# A nanobody interface with SdhE

The target is FAD assembly factor SdhE from Hyphomicrobiales.

Target sequence: MTSSQANLETARKRLTWRASHRGTRELDLVVGGFVRARATAMTVGEIAELEELLELPDDLLQAWLTKSAAVPPEQDSALLQDLLSYRP

Starting nanobody, numbered sequentially along the chain: QVQLQESGGGLVQAGGSLRLSCAASGITSDILVMAWYRQTPGKQRERIAIIIVEVGAKYVDSVKGRFTISRDDAKNTMYLQMNSLIPEDTAVYYCNLKVLDGDSIDEFWGRGTQVTVSS

Predicted structure:
């Protein structure tokens, strides 16, 4: 395992932990489950994109998940749509 | 040690253009994110443009179509081209960098450059 590959593996593990520890059961299950399902196949771009998504306020993420607010087109992405459709 | 230095800010009339630069030094790790933020007094810092590695550029609605983020990897420099400026664009602009450094994602900020748009 190269140093770059070890760095990516560590980043995936840390992202998975952060996604699973949002502080509500619903977010932990949906966001954590989504990230865990992708963990072994995540590219560096997906890791970076998920890190940016996890910096958003949890109430905004929950509003998108429950469809009580629409995702602005400029914030939308294929990865976000996969997250929003994920069923734990 | 990673250091970021913004330049290119200043006073411009509404409708004008500015190009901000952010020179990065001390980069020894993979860059994941390059971003521009702005802040007006009394408000929280707002991310307005971002480049995510392998994904591309994204913008908030208030600047989309007017601002363009770009990078020059040979110079380790990112840019913000600001066109059709309005007084509401007046703020301190900060560049932001996230790098993958061993077992963490490290975040760095520039010191900021003032942009003032007069009507």
């Amino acid at each position: 395992m190269t140093s770059s590959q070890a760095n990516l593996e560590t980043a995936r593990k840390r992202l998975t932990w952060r996604a699973s520890h949002r502080g509500t059961r619903e977010l932990d299950l949906v966001v954590g489950g989504f990230v865990r399902a992708r963990a072994t196949a995540m590219t560096v771009g997906e890791i970076a994109e998920l890190e940016e998504l996890l910096e958003l306020p949890d109430d905004l993420l929950q509003a998108w998940l429950t469809k009580s607010a629409a995702v602005p087109p400029e914030q939308d992405s294929a990865l976000l749509q996969d997250l929003l459709s994920y069923r734990p | 040690q990673v250091q970021l230095q913004e330049s290119g800010g200043g006073l411009v009339q509404a409708g004008g253009s500015l190009r901000l630069s952010c020179a990065a030094s001390g980069i020894t790790s993979d860059i994941l994110v390059m971003a521009w933020y702005r802040q007006t007094p009394g408000k929280q810092r707002e991310r307005i443009a971002i480049i995510i590695v392998e994904v591309g550029a994204k913008y908030v609605d208030s600047v989309k179509g007017r601002f363009t983020i770009s990078r020059d990897d040979a110079k380790n420099t990112m840019y913000l081209q600001m066109n059709s400026l309005i007084p509401e664009d007046t703020a301190v602009y900060y560049c932001n960098l996230k790098v993958l450094d061993g077992d963490s994602i490290d975040e760095f900020w520039g010191r900021g450059t003032q942009v003032t748009v007069s009507s």

All structures here are computer models, and the effects on binding are predicted by evaluating those models rather than measured.

## CDR3 and the target helices

The first step is I105S, in CDR3, and the modelled interface improves. The isoleucine lies against target E51, whereas the serine has no lasting partner. Elsewhere, binder L100 picks up target L8 and binder V55 lets go of target G45. A hydrophobic side chain may be a poor neighbour for a carboxylate, or the benefit may come from the loop settling differently. I105S enters the parent sequence.

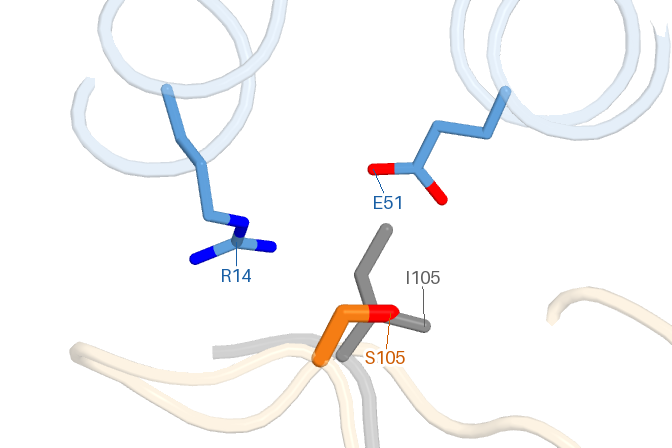
I105S beside target R14 and E51, with the old side chain in gray, the new one in orange and target residues in blue. Here and below, any dashes link polar atoms that lie close in one sampled model; the text goes by what most predictions agree on, which may be fewer bonds.

With L100F, also in CDR3, predicted binding is reduced. The leucine rests against N7 and L8 in the target's first helix. The phenylalanine variant cannot be placed reliably, so its contacts are unknown, though a rigid ring could be harder to accommodate here. Leucine stays.

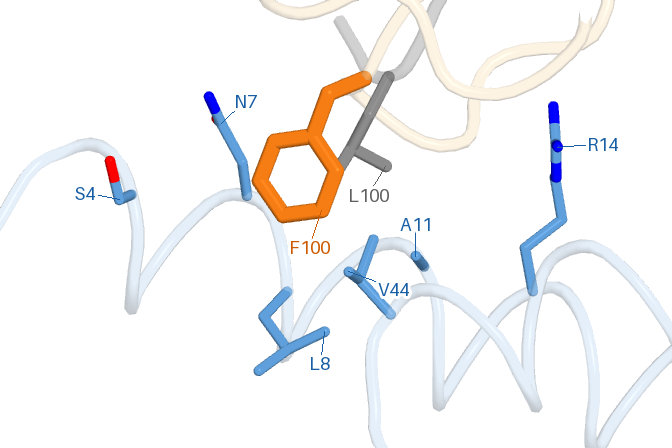
L100F with target N7, L8, A11 and V44 among the surrounding residues.

## CDR2 and its neighbouring loops

V53T+Y59W changes two CDR2 residues, and the modelled interface deteriorates. Threonine keeps the valine's contact with target V44, tryptophan only grazes target E74 as the tyrosine does, and binder I52 gains a contact with target E52. These contacts do not explain the loss. A hydroxyl beside the nonpolar V44 might be costly, but the two substitutions cannot be separated, and neither is kept.

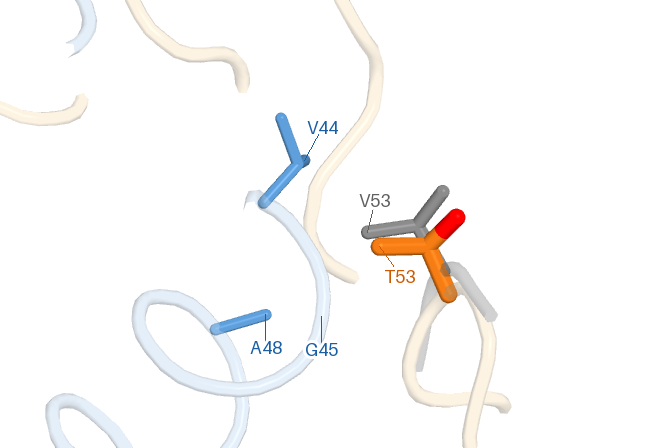
V53T near target V44, G45 and A48.

Predicted binding is sharply reduced by I52A+E54Q, again in CDR2. In the parent sequence, I52 covers target A48 and E49, while E54 lies over target V44 and G45 and hydrogen-bonds to the G45 backbone. The variant has no dependable docking geometry. Alanine removes most of a nonpolar side chain and glutamine removes a charge, so either could be responsible. Both are discarded.

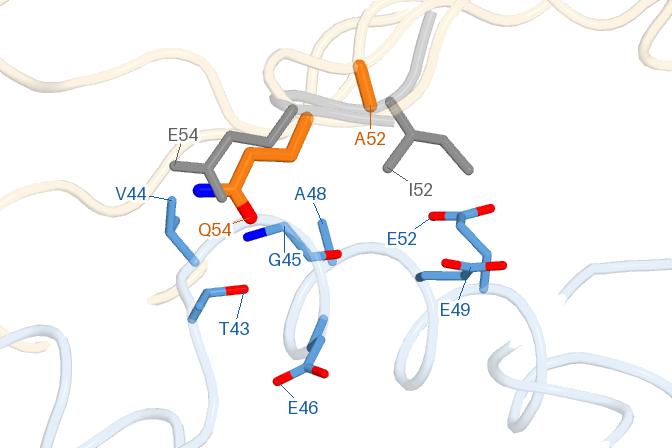
I52A+E54Q laid onto the earlier design's pose, near target V44, G45, A48 and E49.

Next comes I52Y alone, and the modelled interface deteriorates severely. The model no longer settles on an arrangement for the complex. Since the isoleucine sits directly against the target helix at A48 and E49, there may be little room for a long aromatic side chain. Taken with the previous step, this suggests a need for a medium-sized aliphatic residue, although alanine is not tested alone. I52 remains.

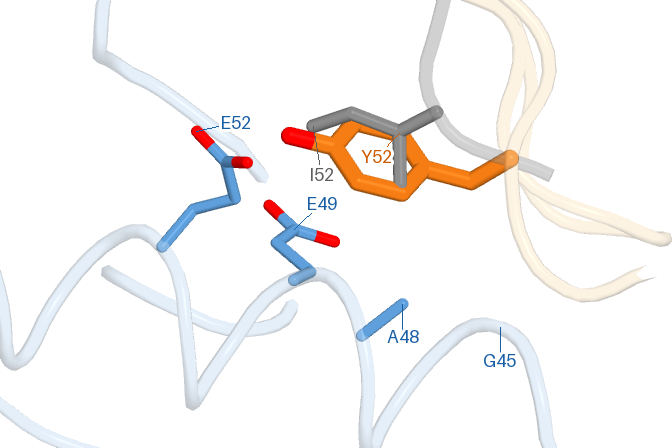
I52Y facing target G45, A48, E49 and E52.

For Y59R, predicted binding is reduced. One might expect an arginine to pair with target E74, but it only brushes that residue, just as the tyrosine does. Binder I52 again gains target E52, and nothing in the contacts accounts for the decline. The tyrosine may matter more for supporting CDR2 than for touching the target, and it is retained.

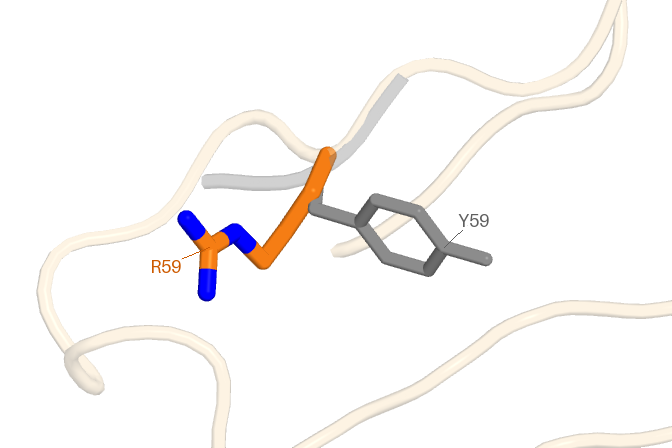
Y59R, with no target residue close enough to be drawn.

E54P+D103N alters CDR2 and CDR3 together, and predicted binding is greatly reduced. In the parent sequence, E54 hydrogen-bonds to the backbone of target G45, and the backbone of D103 bonds to target R14. The variant's placement is too uncertain to interpret. Proline cannot reproduce the glutamate's side-chain bonding and constrains the loop, while asparagine removes a negative charge near an arginine. Either could hurt, and the pair is dropped.

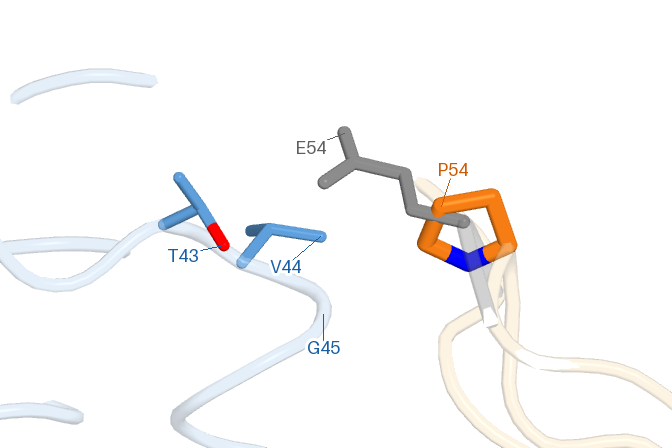
E54P beside target T43, V44 and G45.

The modelled interface deteriorates markedly with L32K+S105Y. Binder L32, in CDR1, touches target A48, while S105 in CDR3 has no persistent contact. No trustworthy model of the variant complex emerges. Lysine would bring a charge to a small nonpolar patch, and tyrosine would restore bulk at 105, but the blame cannot be assigned. The parent sequence still differs from the start only by I105S.

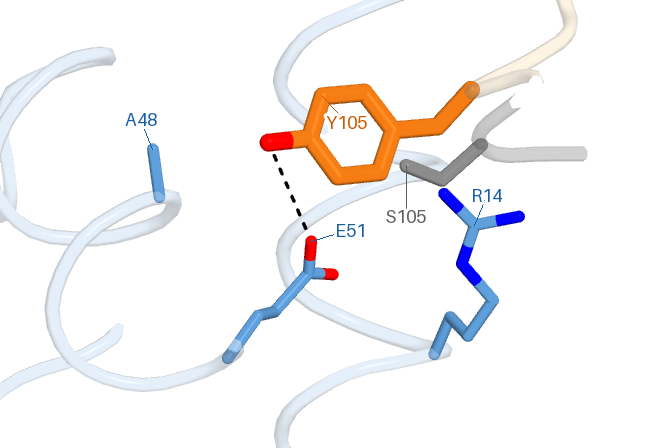
S105Y with target R14, A48 and E51.

## CDR3 and the surface around target E52 and N7

With E107R, in CDR3, the modelled interface improves substantially. The glutamate has no stable partner, whereas the arginine forms salt bridges with target E52 and E55. Binder K98 also gains a salt bridge to target E51, and framework V60 comes against target E74. This face of the target helix is strongly acidic, so reversing the charge probably turns repulsion into attraction. A position that makes no contact can evidently still be within reach of a useful one. E107R is carried forward.

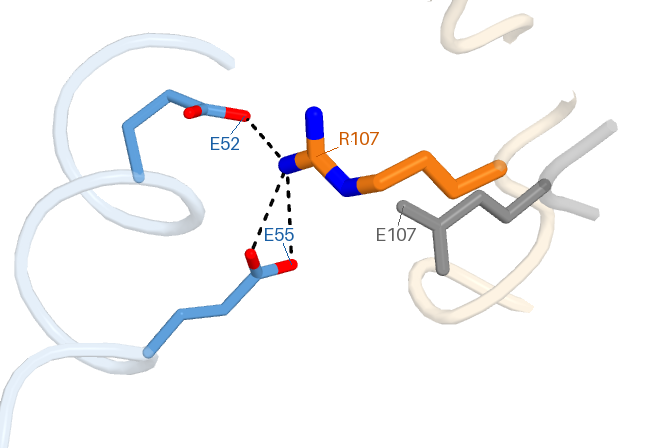
E107R opposite target E52 and E55.

L100F+D101F follows in the same loop, and predicted binding is reduced. In the updated parent sequence, L100 contacts target N7 and D101 only skims it. F100 reaches both N7 and A11 of the target, but F101 finds no regular partner, and binder L32 loses target A48. The added aromatic surface may disturb the fit elsewhere. This agrees with L100F alone, although F101 could contribute, and neither is adopted.

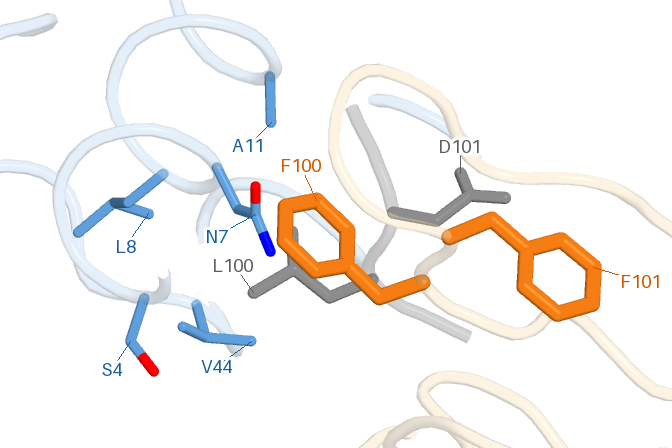
L100F+D101F near target N7, L8, A11 and V44.

At the same positions, L100M+D101G leaves predicted binding essentially unchanged. Methionine keeps the contact with target N7 and extends to target V44, while glycine trades a marginal contact with N7 for an equally faint one with target R14. A flexible aliphatic chain seems acceptable at 100, and the aspartate at 101 looks dispensable, unless the two effects cancel. The parent sequence stays as it is.

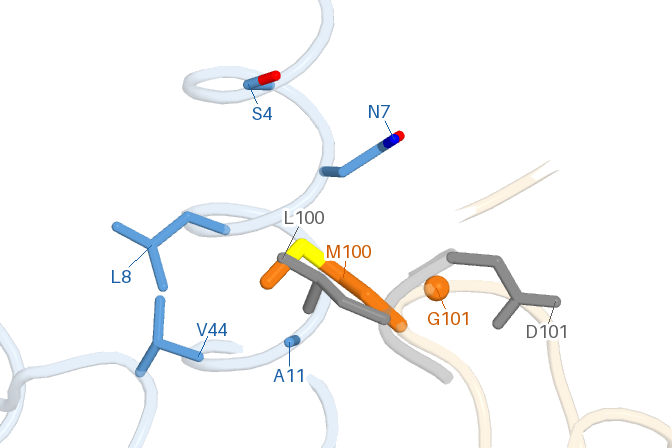
L100M+D101G near target N7, L8, A11 and V44.

Under Y59F+R107L, spanning CDR2 and CDR3, predicted binding is strongly reduced. Leucine gives up the arginine's salt bridges to target E52 and E55 and offers nothing in exchange. Phenylalanine loses the tyrosine's slight touch on target E74. Binder K98 also parts from target E51, and binder E54 from target V44. Given the result of E107R, the missing positive charge is the likelier cause, though Y59F is not tested separately. Both are set aside.

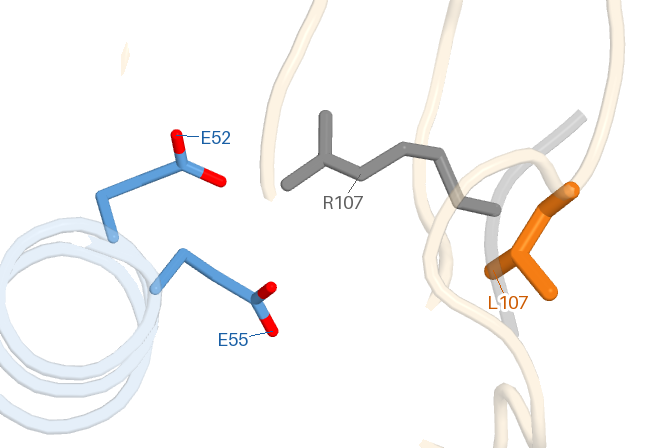
R107L opposite target E52 and E55.

## Polar and aromatic side chains in CDR2 and CDR3

The modelled interface deteriorates on making K58H in CDR2. The lysine forms a salt bridge with target E49 and a hydrogen bond to the backbone of target D76. Histidine maintains neither, and binder E54 loses its hydrogen bond to target T43. Being shorter and mostly neutral, histidine probably lacks both the reach and the charge for this acidic site. K58 is kept.

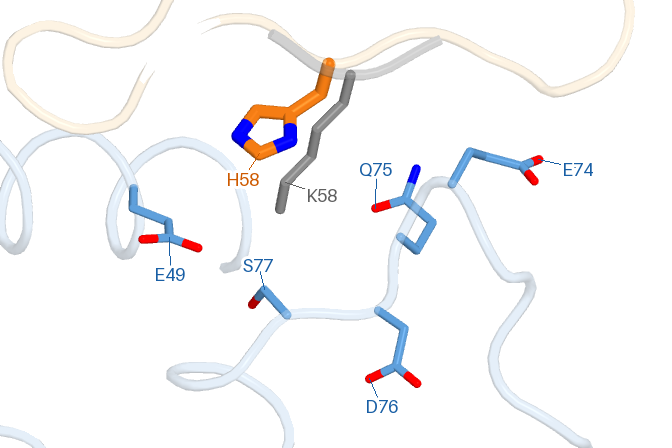
K58H near target E49 and the E74 to S77 stretch.

Back in CDR3, L100Y reduces predicted binding. Tyrosine preserves the leucine's contact with target N7 and adds a hydrogen bond to that residue's backbone, so the contacts alone do not explain the result. Every variant with a ring at 100 fares worse than its parent sequence, which suggests a shape preference that an extra hydrogen bond does not overcome. Leucine again stays.

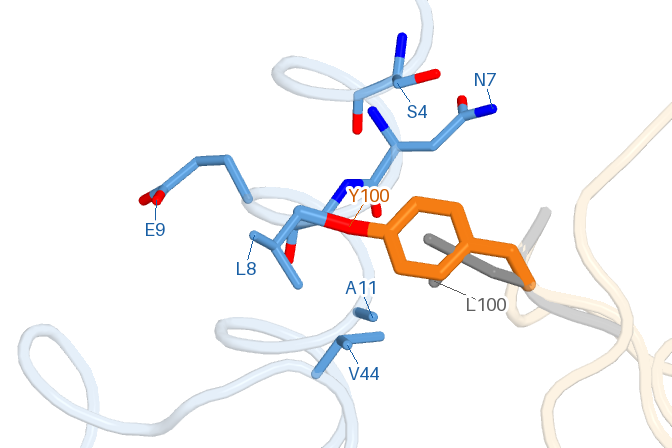
L100Y beside target N7, L8, A11 and V44.

D103Y+S105K changes two more CDR3 residues, and predicted binding is improved. Beforehand, D103 only fleetingly meets target R14 and R18, and S105 just reaches R18. Now Y103 rests on target T10, while K105 has no consistent partner. Around them, the backbones of binder D101 and S104 hydrogen-bond to target R14, and binder D106 forms a salt bridge with it. Binder K98 and R107 both lose their salt bridges to target E55. The gain plausibly comes from the loop reorganising around R14, but neither substitution can take the credit alone. Both join the parent sequence.

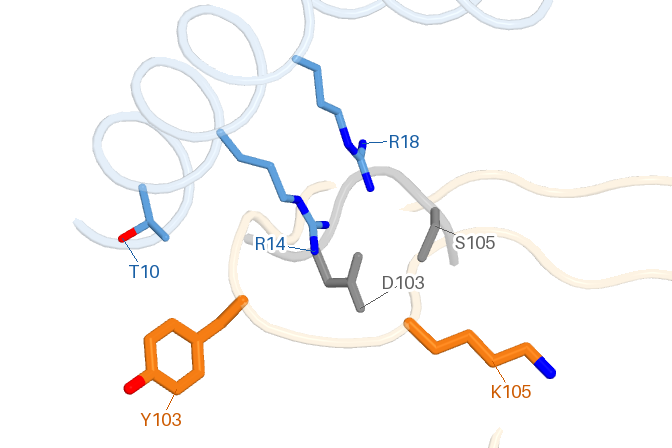
D103Y+S105K with target T10, R14 and R18.

With E54Y in CDR2, the modelled interface deteriorates. The glutamate hydrogen-bonds to target T43 and the G45 backbone while lying against V44 and G45. Tyrosine retains only the V44 contact. Binder V53 also loses target V44, and binder K98 ends up near the similarly charged target R14. T43 to G45 mark the start of a target helix, where exposed backbone amides tend to welcome a carboxylate. That could help explain why the glutamine, proline and tyrosine variants all fall short, although only tyrosine is tested alone. E54 is retained.

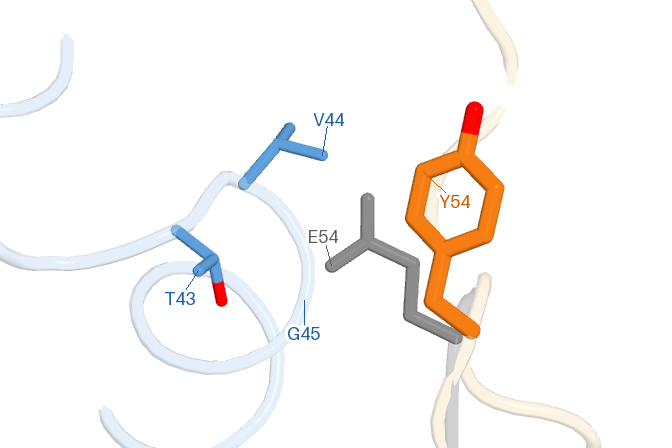
E54Y beside target T43, V44 and G45.

## What SdhE wants from a binder

The best design carries D103Y+I105K+E107R relative to the start, with position 105 having passed through serine. Its predicted binding is greatly improved over the starting nanobody, and the modelled interface is of moderate confidence.

Final sequence: QVQLQESGGGLVQAGGSLRLSCAASGITSDILVMAWYRQTPGKQRERIAIIIVEVGAKYVDSVKGRFTISRDDAKNTMYLQMNSLIPEDTAVYYCNLKVLDGYSKDRFWGRGTQVTVSS

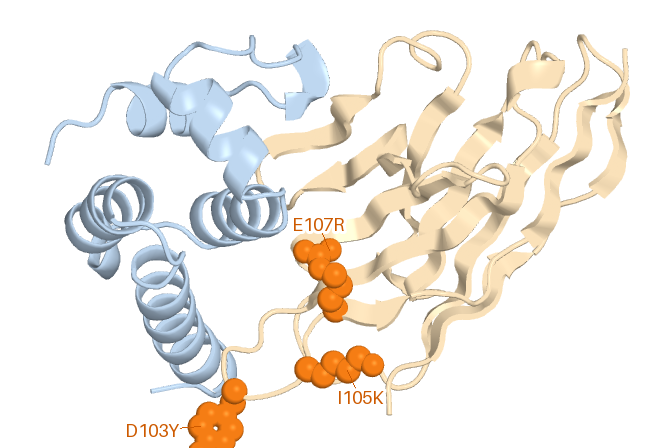
The whole final complex, with the target in pale blue, the binder in pale orange and side chains that differ from the start as orange spheres.

The predictions favor positive charge facing the target's acidic residues. Arginine at binder position 107 is the clearest case, joining framework R47 at target E52, with binder K98 engaging target E51. Position 58 prefers lysine to histidine, and in the final model it bonds to the backbone of target D76.

Against target V44, A48, E49 and E52, the models favor keeping the aliphatic set of binder L32, V33, I50, I52 and V53, with the most direct evidence at 52. Beside them, binder position 54 is best served by glutamate, which can accept hydrogen bonds at the start of the helix.

Along the target's first helix, the predictions favor leucine, or possibly methionine, at binder position 100, and a CDR3 that offers its backbone and D106 to target R14. Y103 and K105 are supported as a pair.

The changes to avoid, on these predictions, are aromatic rings at binder positions 52, 54 and 100, loss of the positive charge at 58 or 107, and replacement of Y59, even though that tyrosine hardly meets the target.